The target is a bacterial polymerase beta nucleotidyltransferase domain-containing protein.

Target sequence: MKSGLSKKTLEKINTVFQQHPEIKTVRLFGSRAIGNYRKNSDIDLALTGKLNDQLLNRIYHELDELPLPYLFDVKIYSQISHAGLKKHIKFFGKEIYSKKQSKERRRLAKSLNPIKKRN

Starting minibinder sequence: SRELERELEELEADFPEFLEYAAEQIREAGGDERLRRALERVREERTAEYQAEMDAIREAMRRQ

This is the structural model for those sequences.
């Protein structure tokens, strides 16, 4: 991944998303998704799901409070009015979080520890 | 299953649109070699992802 973001940094960011079941997917876009970023480039994120401005603002502040040297720009994908940007995110964005995939990884982790999770 | 058919149809419609869009972006990069190579890498990665997901859905449909 040529986003300029370490695996550890991405894990910290994804922890925020995991706390919000309303989020379906998160796509990285902009220079970090293409690989032509600068050191101080923002982390541009487009979110899908059952989202409103109030929840988006809460997610933004939680990201901003992370102990990371990055500025975040967060958008609700369905509310983007600029057709060119929307197409760019759809086709060149990098999916960095999926609620479906996150649930599957949690299920796998529980299955590797069956004694504690007998049904 | 009807859901798997719908998912496959969506990917099959999106894939040629992605290829056309990627070709346009690579052409517009022109002589900017660094940008052009970055866009070409994205095209290759996303092509593989489209193909892998469509194949996975087709396999799942055969198993039912």
């Amino acid at each position: 991944m040529k986003s300029g973001l370490s695996k550890k940094t991405l894990e910290k960011i994804n922890t925020v998303f995991q706390q919000h079941p309303e989020i379906k997917t998160v796509r990285l876009f902009g220079s970090r998704a293409i690989g032509n970023y600068r050191k101080n480039s923002d982390i541009d994120l487009a979110l899908t799901g059952k989202l409103n401005d109030q929840l988006l603002n809460r997610i933004y502040h939680e990201l901003d409070e992370l102990p990371l040297p990055y500025l975040f720009d967060v958008k609700i994908y369905s509310q983007i009015s600029h057709a060119g940007l929307k197409k760019h995110i759809k086709f060149f964005g990098k999916e960095i979080y999926s609620k479906k995939q996150s649930k599957e990884r949690r299920r796998l982790a529980k299955s590797l520890n069956p004694i504690k999770k007998r049904n | 299953s009807r859901e798997l058919e719908r998912e496959l149809e969506e990917l099959e419609a999106d894939f040629p649109e992605f290829l056309e869009y990627a070709a346009e972006q690579i052409r517009e990069a022109g002589g900017d070699e660094r940008l052009r190579r970055a866009l070409e890498r994205v095209r290759e990665e996303r092509t593989a992802e489209y193909q892998a997901e469509m194949d996975a859905i087709r396999e799942a449909m055969r198993r039912q």

All structures and binding effects described here are computed predictions, not experimental measurements.

The first variant, L39Q+V42A+E45L, ranks far worse than the starting design and has no reliably modelled binding mode. In the starting binder, L39 and V42 of helix 2 rest against target I34 and F92, while E45 forms a salt bridge with target K94. The substitutions shrink a nonpolar surface and remove a charge pair, but their effects cannot be separated.

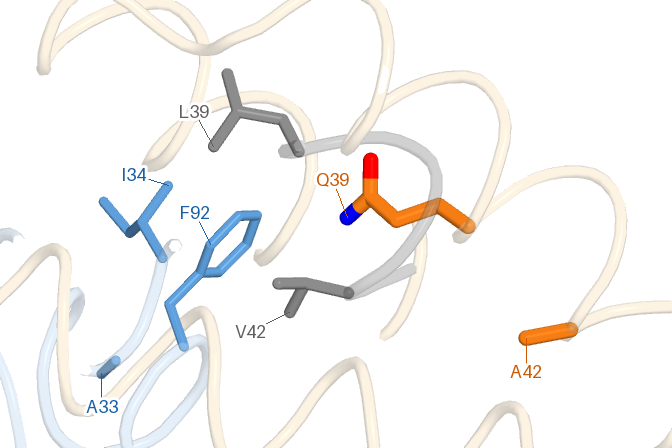
L39Q and V42A overlaid on the earlier pose near target A33, I34 and F92, with old side chains gray, new ones orange and target residues blue. Dashes in these pictures mark polar contacts in a single prediction; the text goes by what most predictions agree on, which may be fewer bonds.

With E17I+R41F+V42I, predicted affinity falls sharply, and the binder's placement is uncertain. Binder E17, in helix 1, originally lies against target F91, whereas R41 has no lasting contact. All the replacements are hydrophobic, so adding nonpolar bulk is evidently not enough.

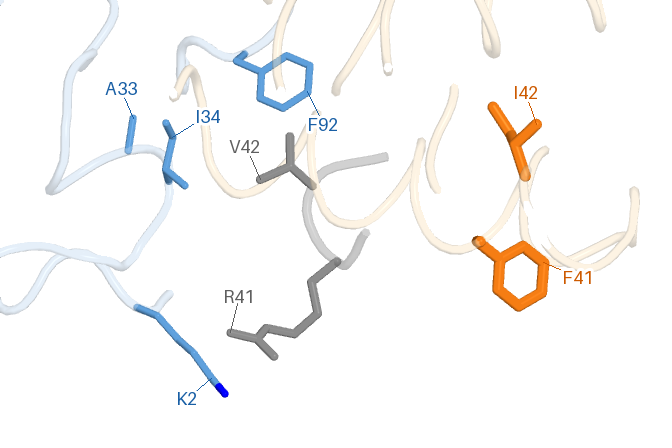
V42I and R41F overlaid on the earlier pose, with target K2, A33, I34 and F92.

Y21I+A38I+L39M is predicted to be very harmful and gives no dependable model of the complex. It removes the binder's Y21 ring from target K87, H88, F91 and F92, and alters both A38 and L39 beside target I34. Lost ring contacts or crowding at position 38 could each contribute.

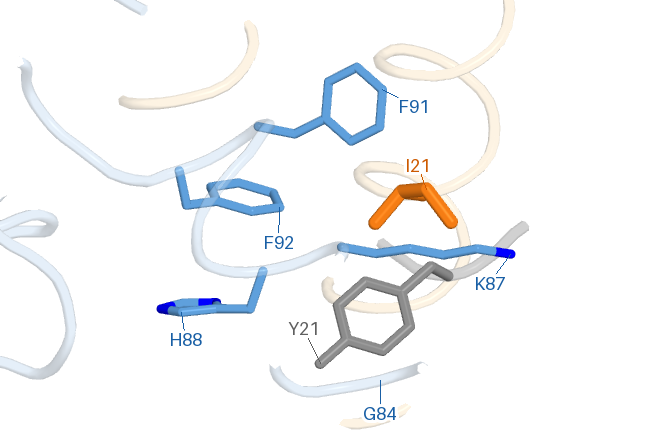
Y21I with target G84, K87, H88, F91 and F92.

Y21F alone makes the modelled interaction stronger. Phenylalanine keeps the tyrosine's packing against target K87, H88, F91 and F92 but gives up its hydrogen bond to H88. On helix 2, binder R34 gains a hydrogen bond to target N36, and L35 settles against the same residue. The ring seems to matter more than the hydroxyl, which may be costly to bury. This variant becomes the parent sequence, the basis for further substitutions and comparisons.

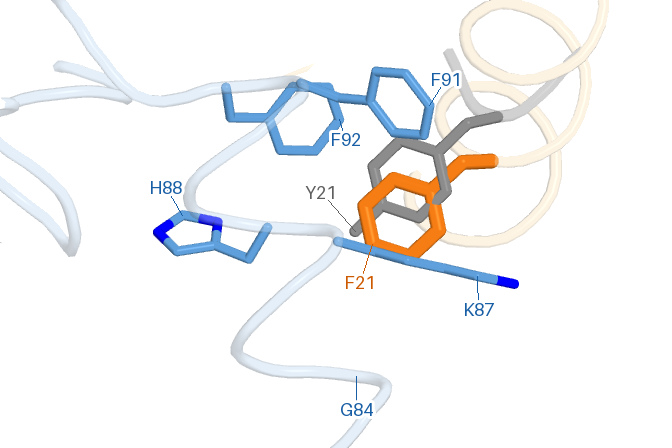
Y21F with target G84, K87, H88, F91 and F92.

Computed binding goes down with R46F. The binder's arginine, on helix 2, hydrogen-bonds to the backbone of target F92 and G93, whereas phenylalanine lies against F91, F92 and K94. The new packing apparently does not repay the loss of a polar side chain next to the target backbone.

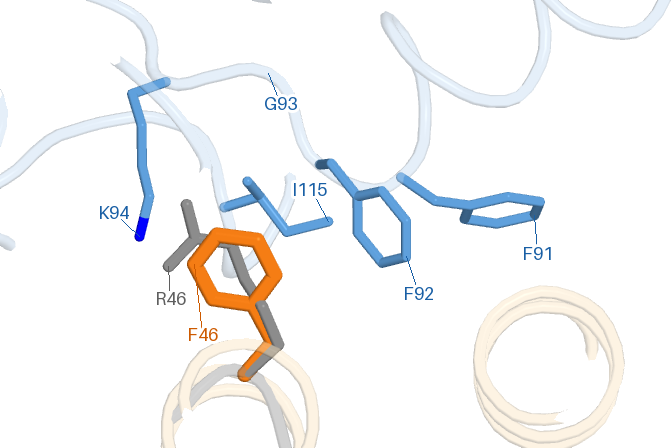
R46F with target F91, F92, G93 and K94, the old binder overlaid on the new pose.

F21S ranks much worse than the parent sequence. The small, polar serine reaches only target F91, leaving K87, H88 and F92 without the ring that covered them. Binder R46 gains packing against target F92, but this seems a poor substitute for filling the site.

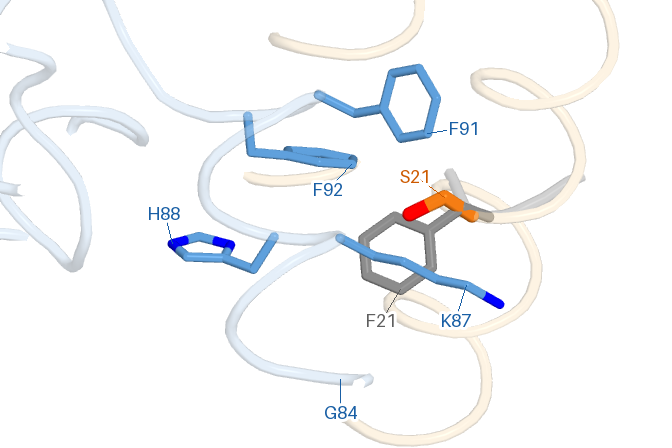
F21S with target G84, K87, H88, F91 and F92.

Predicted affinity also falls steeply with E17Y. The glutamate rests against target F91, yet the larger tyrosine only grazes it. Binder F18 loses contact with target F92, and binder R34 loses a hydrogen bond to target N36, suggesting that the added ring disturbs the wider fit.

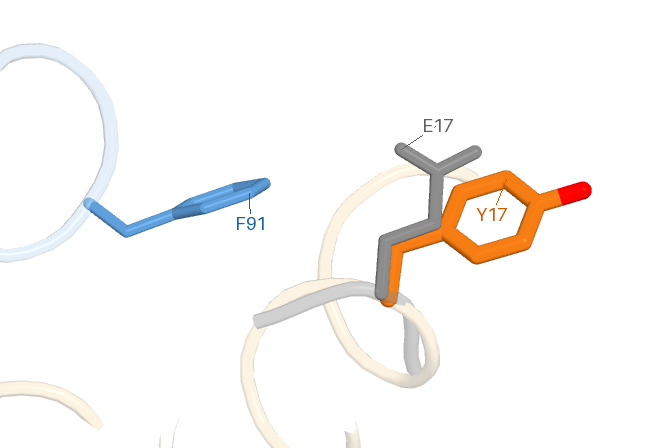
E17Y beside target F91.

For E45R+R46K+Y50Q, computed binding goes down greatly, and no pose can be trusted. In the parent sequence, binder E45 hydrogen-bonds to the backbone of target M1, R46 does so to F92 and G93, and Y50 brushes F91. Reversing a charge near this lysine-rich part of the target may be unfavorable, but that substitution is not isolated.

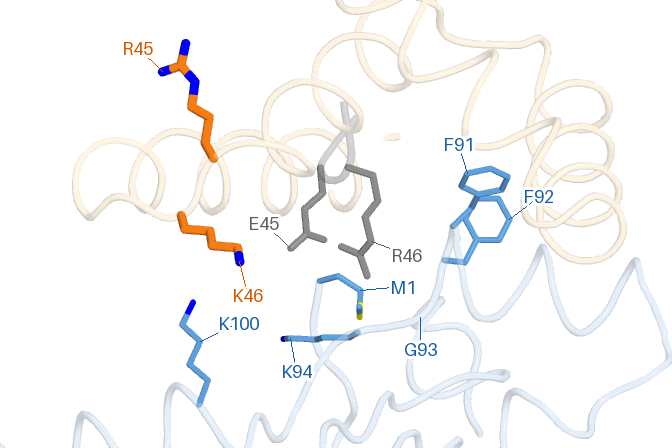
R46K and E45R overlaid on the earlier pose, with target M1, F91, F92, G93 and K94.

A22E+R34Y+L35I ranks far worse, with the binding geometry unresolved. It puts a charge at binder position 22, where alanine touches target F92. It also replaces binder R34, which hydrogen-bonds to target N36 and the Y37 backbone, and L35, which lies against N36. Either the new charge or the disturbed loop contacts could be responsible.

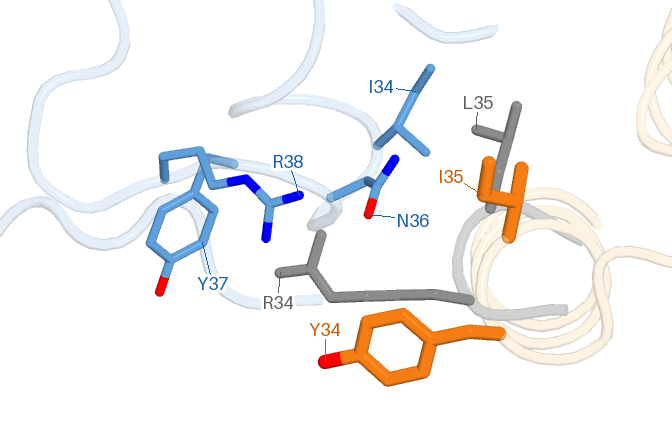
R34Y and L35I overlaid on the earlier pose, with target I34, N36, Y37 and R38.

V42Q is predicted to be helpful. Glutamine preserves the valine's packing against target I34 and F92 and adds a hydrogen bond to target K94. Its methylene groups can cover nonpolar surface while its amide reaches the lysine. This plausibly outweighs the loss of binder A22's contact with target F92, and of the R34 hydrogen bond and L35 packing at target N36. The parent sequence now carries Y21F+V42Q.

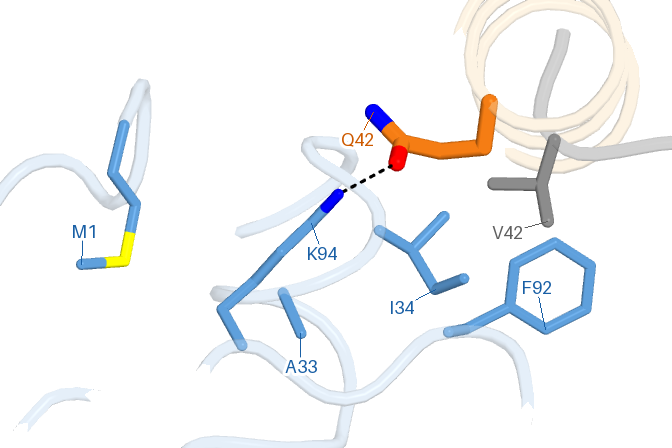
V42Q with target A33, I34, F92 and K94.

The modelled interaction gets much weaker with R34N+Q42Y+E49D. Binder N34 hardly reaches target N36, where arginine packed and bonded to the loop backbone. Binder Y42 keeps target F92 and bonds to the backbone of F92 and G93, but loses I34 and K94. Position 49 has no steady contact in either form. Binder A38 also leaves target I34, so a looser hold on that side is a possible cause.

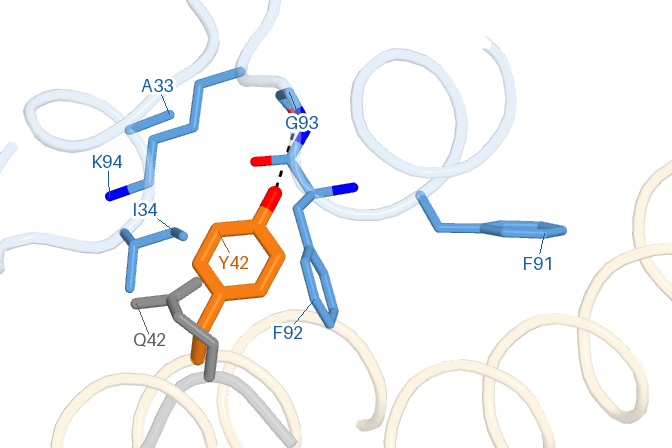
Q42Y with target A33, I34, F91, F92, G93 and K94.

R43L is predicted to be very harmful, although binder R43 only skims target F92 and leucine makes no persistent contact. Neighboring Q42 trades its hydrogen bond to target K94 for one to the backbone of target A33. The effect may be indirect, and the contacts do not fully explain its size.

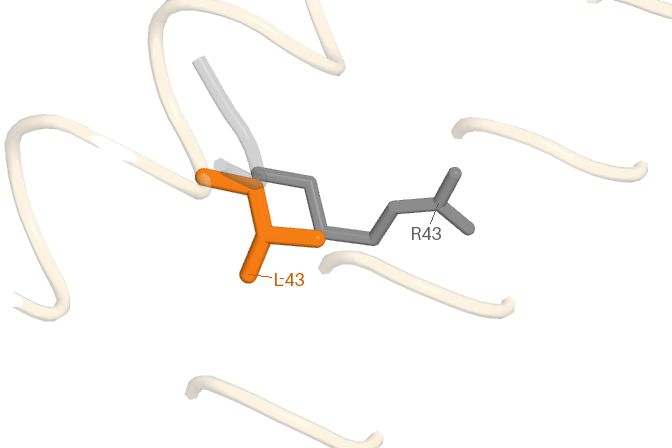
R43L, with no target residue near enough to be drawn.

D14Y ranks worse. Binder D14, in helix 1, forms a salt bridge with target K90, while tyrosine bonds to the K90 backbone and lies against K90 and F91. Binder E17 takes over the salt bridge, but the original charge pairing appears to suit this edge better.

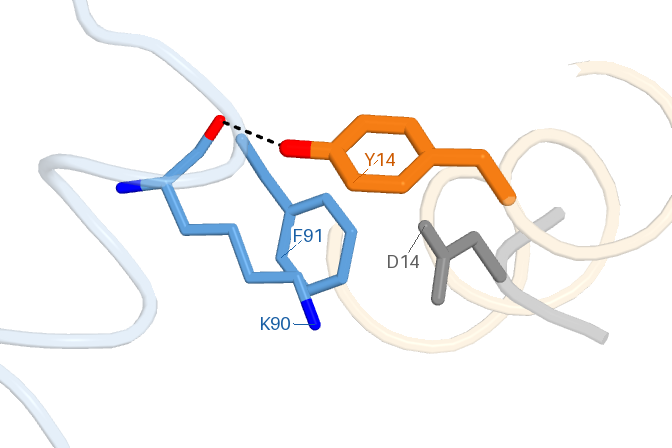
D14Y with target K90 and F91.

Predicted affinity rises with F18M+L39Y+R46Q. Binder M18 retains the packing against target F91 and F92, and Y39 retains that against target I34 and F92. Binder Q46 rests on target F92, replacing arginine's hydrogen bond to the F91 backbone. Meanwhile, binder F21 gains contact with target G84, and R34 regains a hydrogen bond to target N36. The helices may seat more snugly, though no single substitution can be credited. All three join the parent sequence.

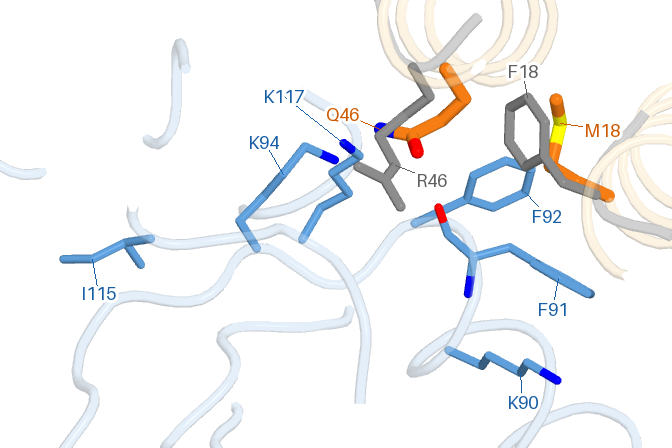
R46Q and F18M with target K90, F91, F92 and K94.

E17M+M18V+Y39E lowers computed binding drastically and leaves no credible pose. Binder E17 and M18 previously met target F91, with M18 also reaching F92. Valine offers less reach, and glutamate at position 39 brings a charge to the nonpolar surface of target I34 and F92. Both are plausible liabilities.

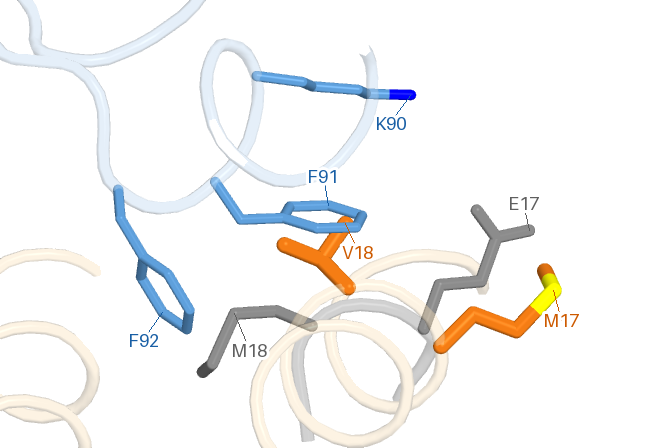
M18V and E17M overlaid on the earlier pose, with target K90, F91 and F92.

With F21I, the modelled interaction gets far weaker. Isoleucine still touches target K87, F91 and F92 but misses G84 and H88. Helix 1 gains contacts elsewhere, while binder A38 loses target I34 and N36, and binder R34 loses the Y37 backbone. Together with the serine result, this suggests that position 21 needs a ring's size and flat shape, beyond hydrophobicity alone.

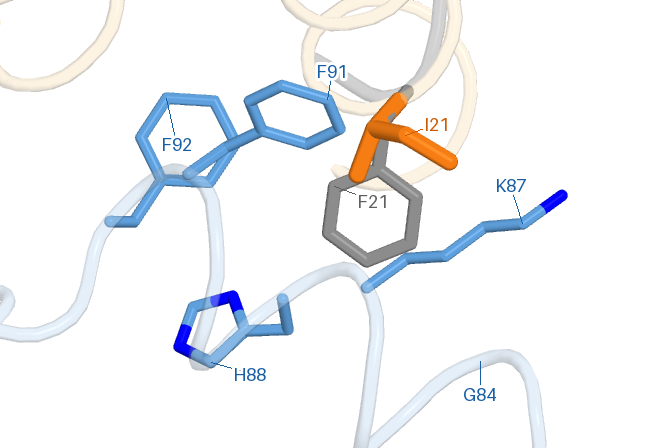
F21I with target G84, K87, H88, F91 and F92.

E17K is predicted to be harmless, ranking about level with the parent sequence, which is retained. Lysine makes only glancing contact with target F91, where glutamate packed. The negative charge therefore seems dispensable, and the earlier tyrosine may have suffered from its rigid bulk.

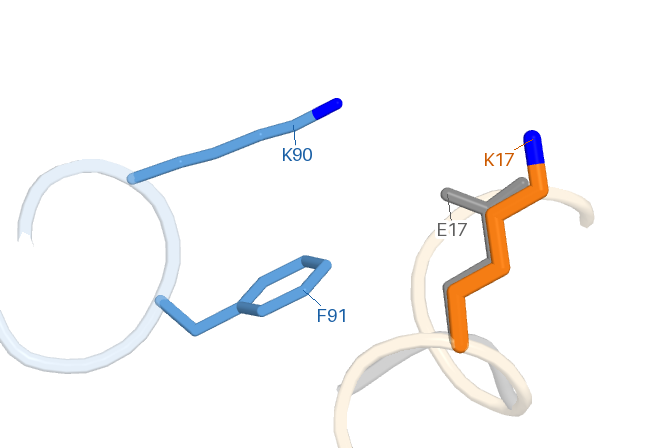
E17K with target K90 and F91.

The best design overall carries F18M+F21-forming Y21F+L39Y+V42Q+R46Q. It ranks far better than the starting design, and its interface is predicted with confidence.

Final sequence: SRELERELEELEADFPEMLEFAAEQIREAGGDERLRRAYERQREEQTAEYQAEMDAIREAMRRQ

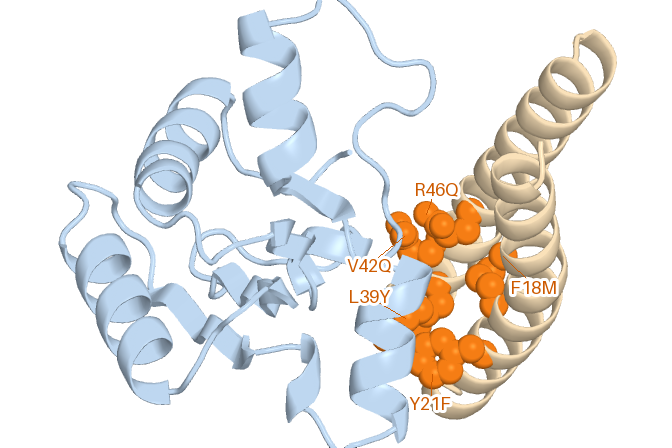
The final complex, with the target pale blue, the binder pale orange and side chains that differ from the start shown as orange spheres.

The predictions favor a binder that covers target F91, F92 and I34 with close-fitting side chains and keeps polar partners around them. The clearest preference is for phenylalanine at binder position 21, against target G84, K87, H88, F91 and F92. Methionine at 18 and tyrosine at 39 extend the packing, and glutamine at 46 accompanies them, although these are supported only as a group. Position 42 favors glutamine, which both packs and bonds to target K94.

At the edges, the predictions favor aspartate at binder position 14 opposite target K90, a flexible polar residue at 17, and arginine at 43. Binder R34 and A38 hold the region around target I34 and N36 in the best model, though neither is tested alone. The substitutions to avoid are serine or isoleucine at 21, leucine at 43, and aromatic rings at 14, 17 or 46, where a larger nonpolar surface brings lower predicted affinity.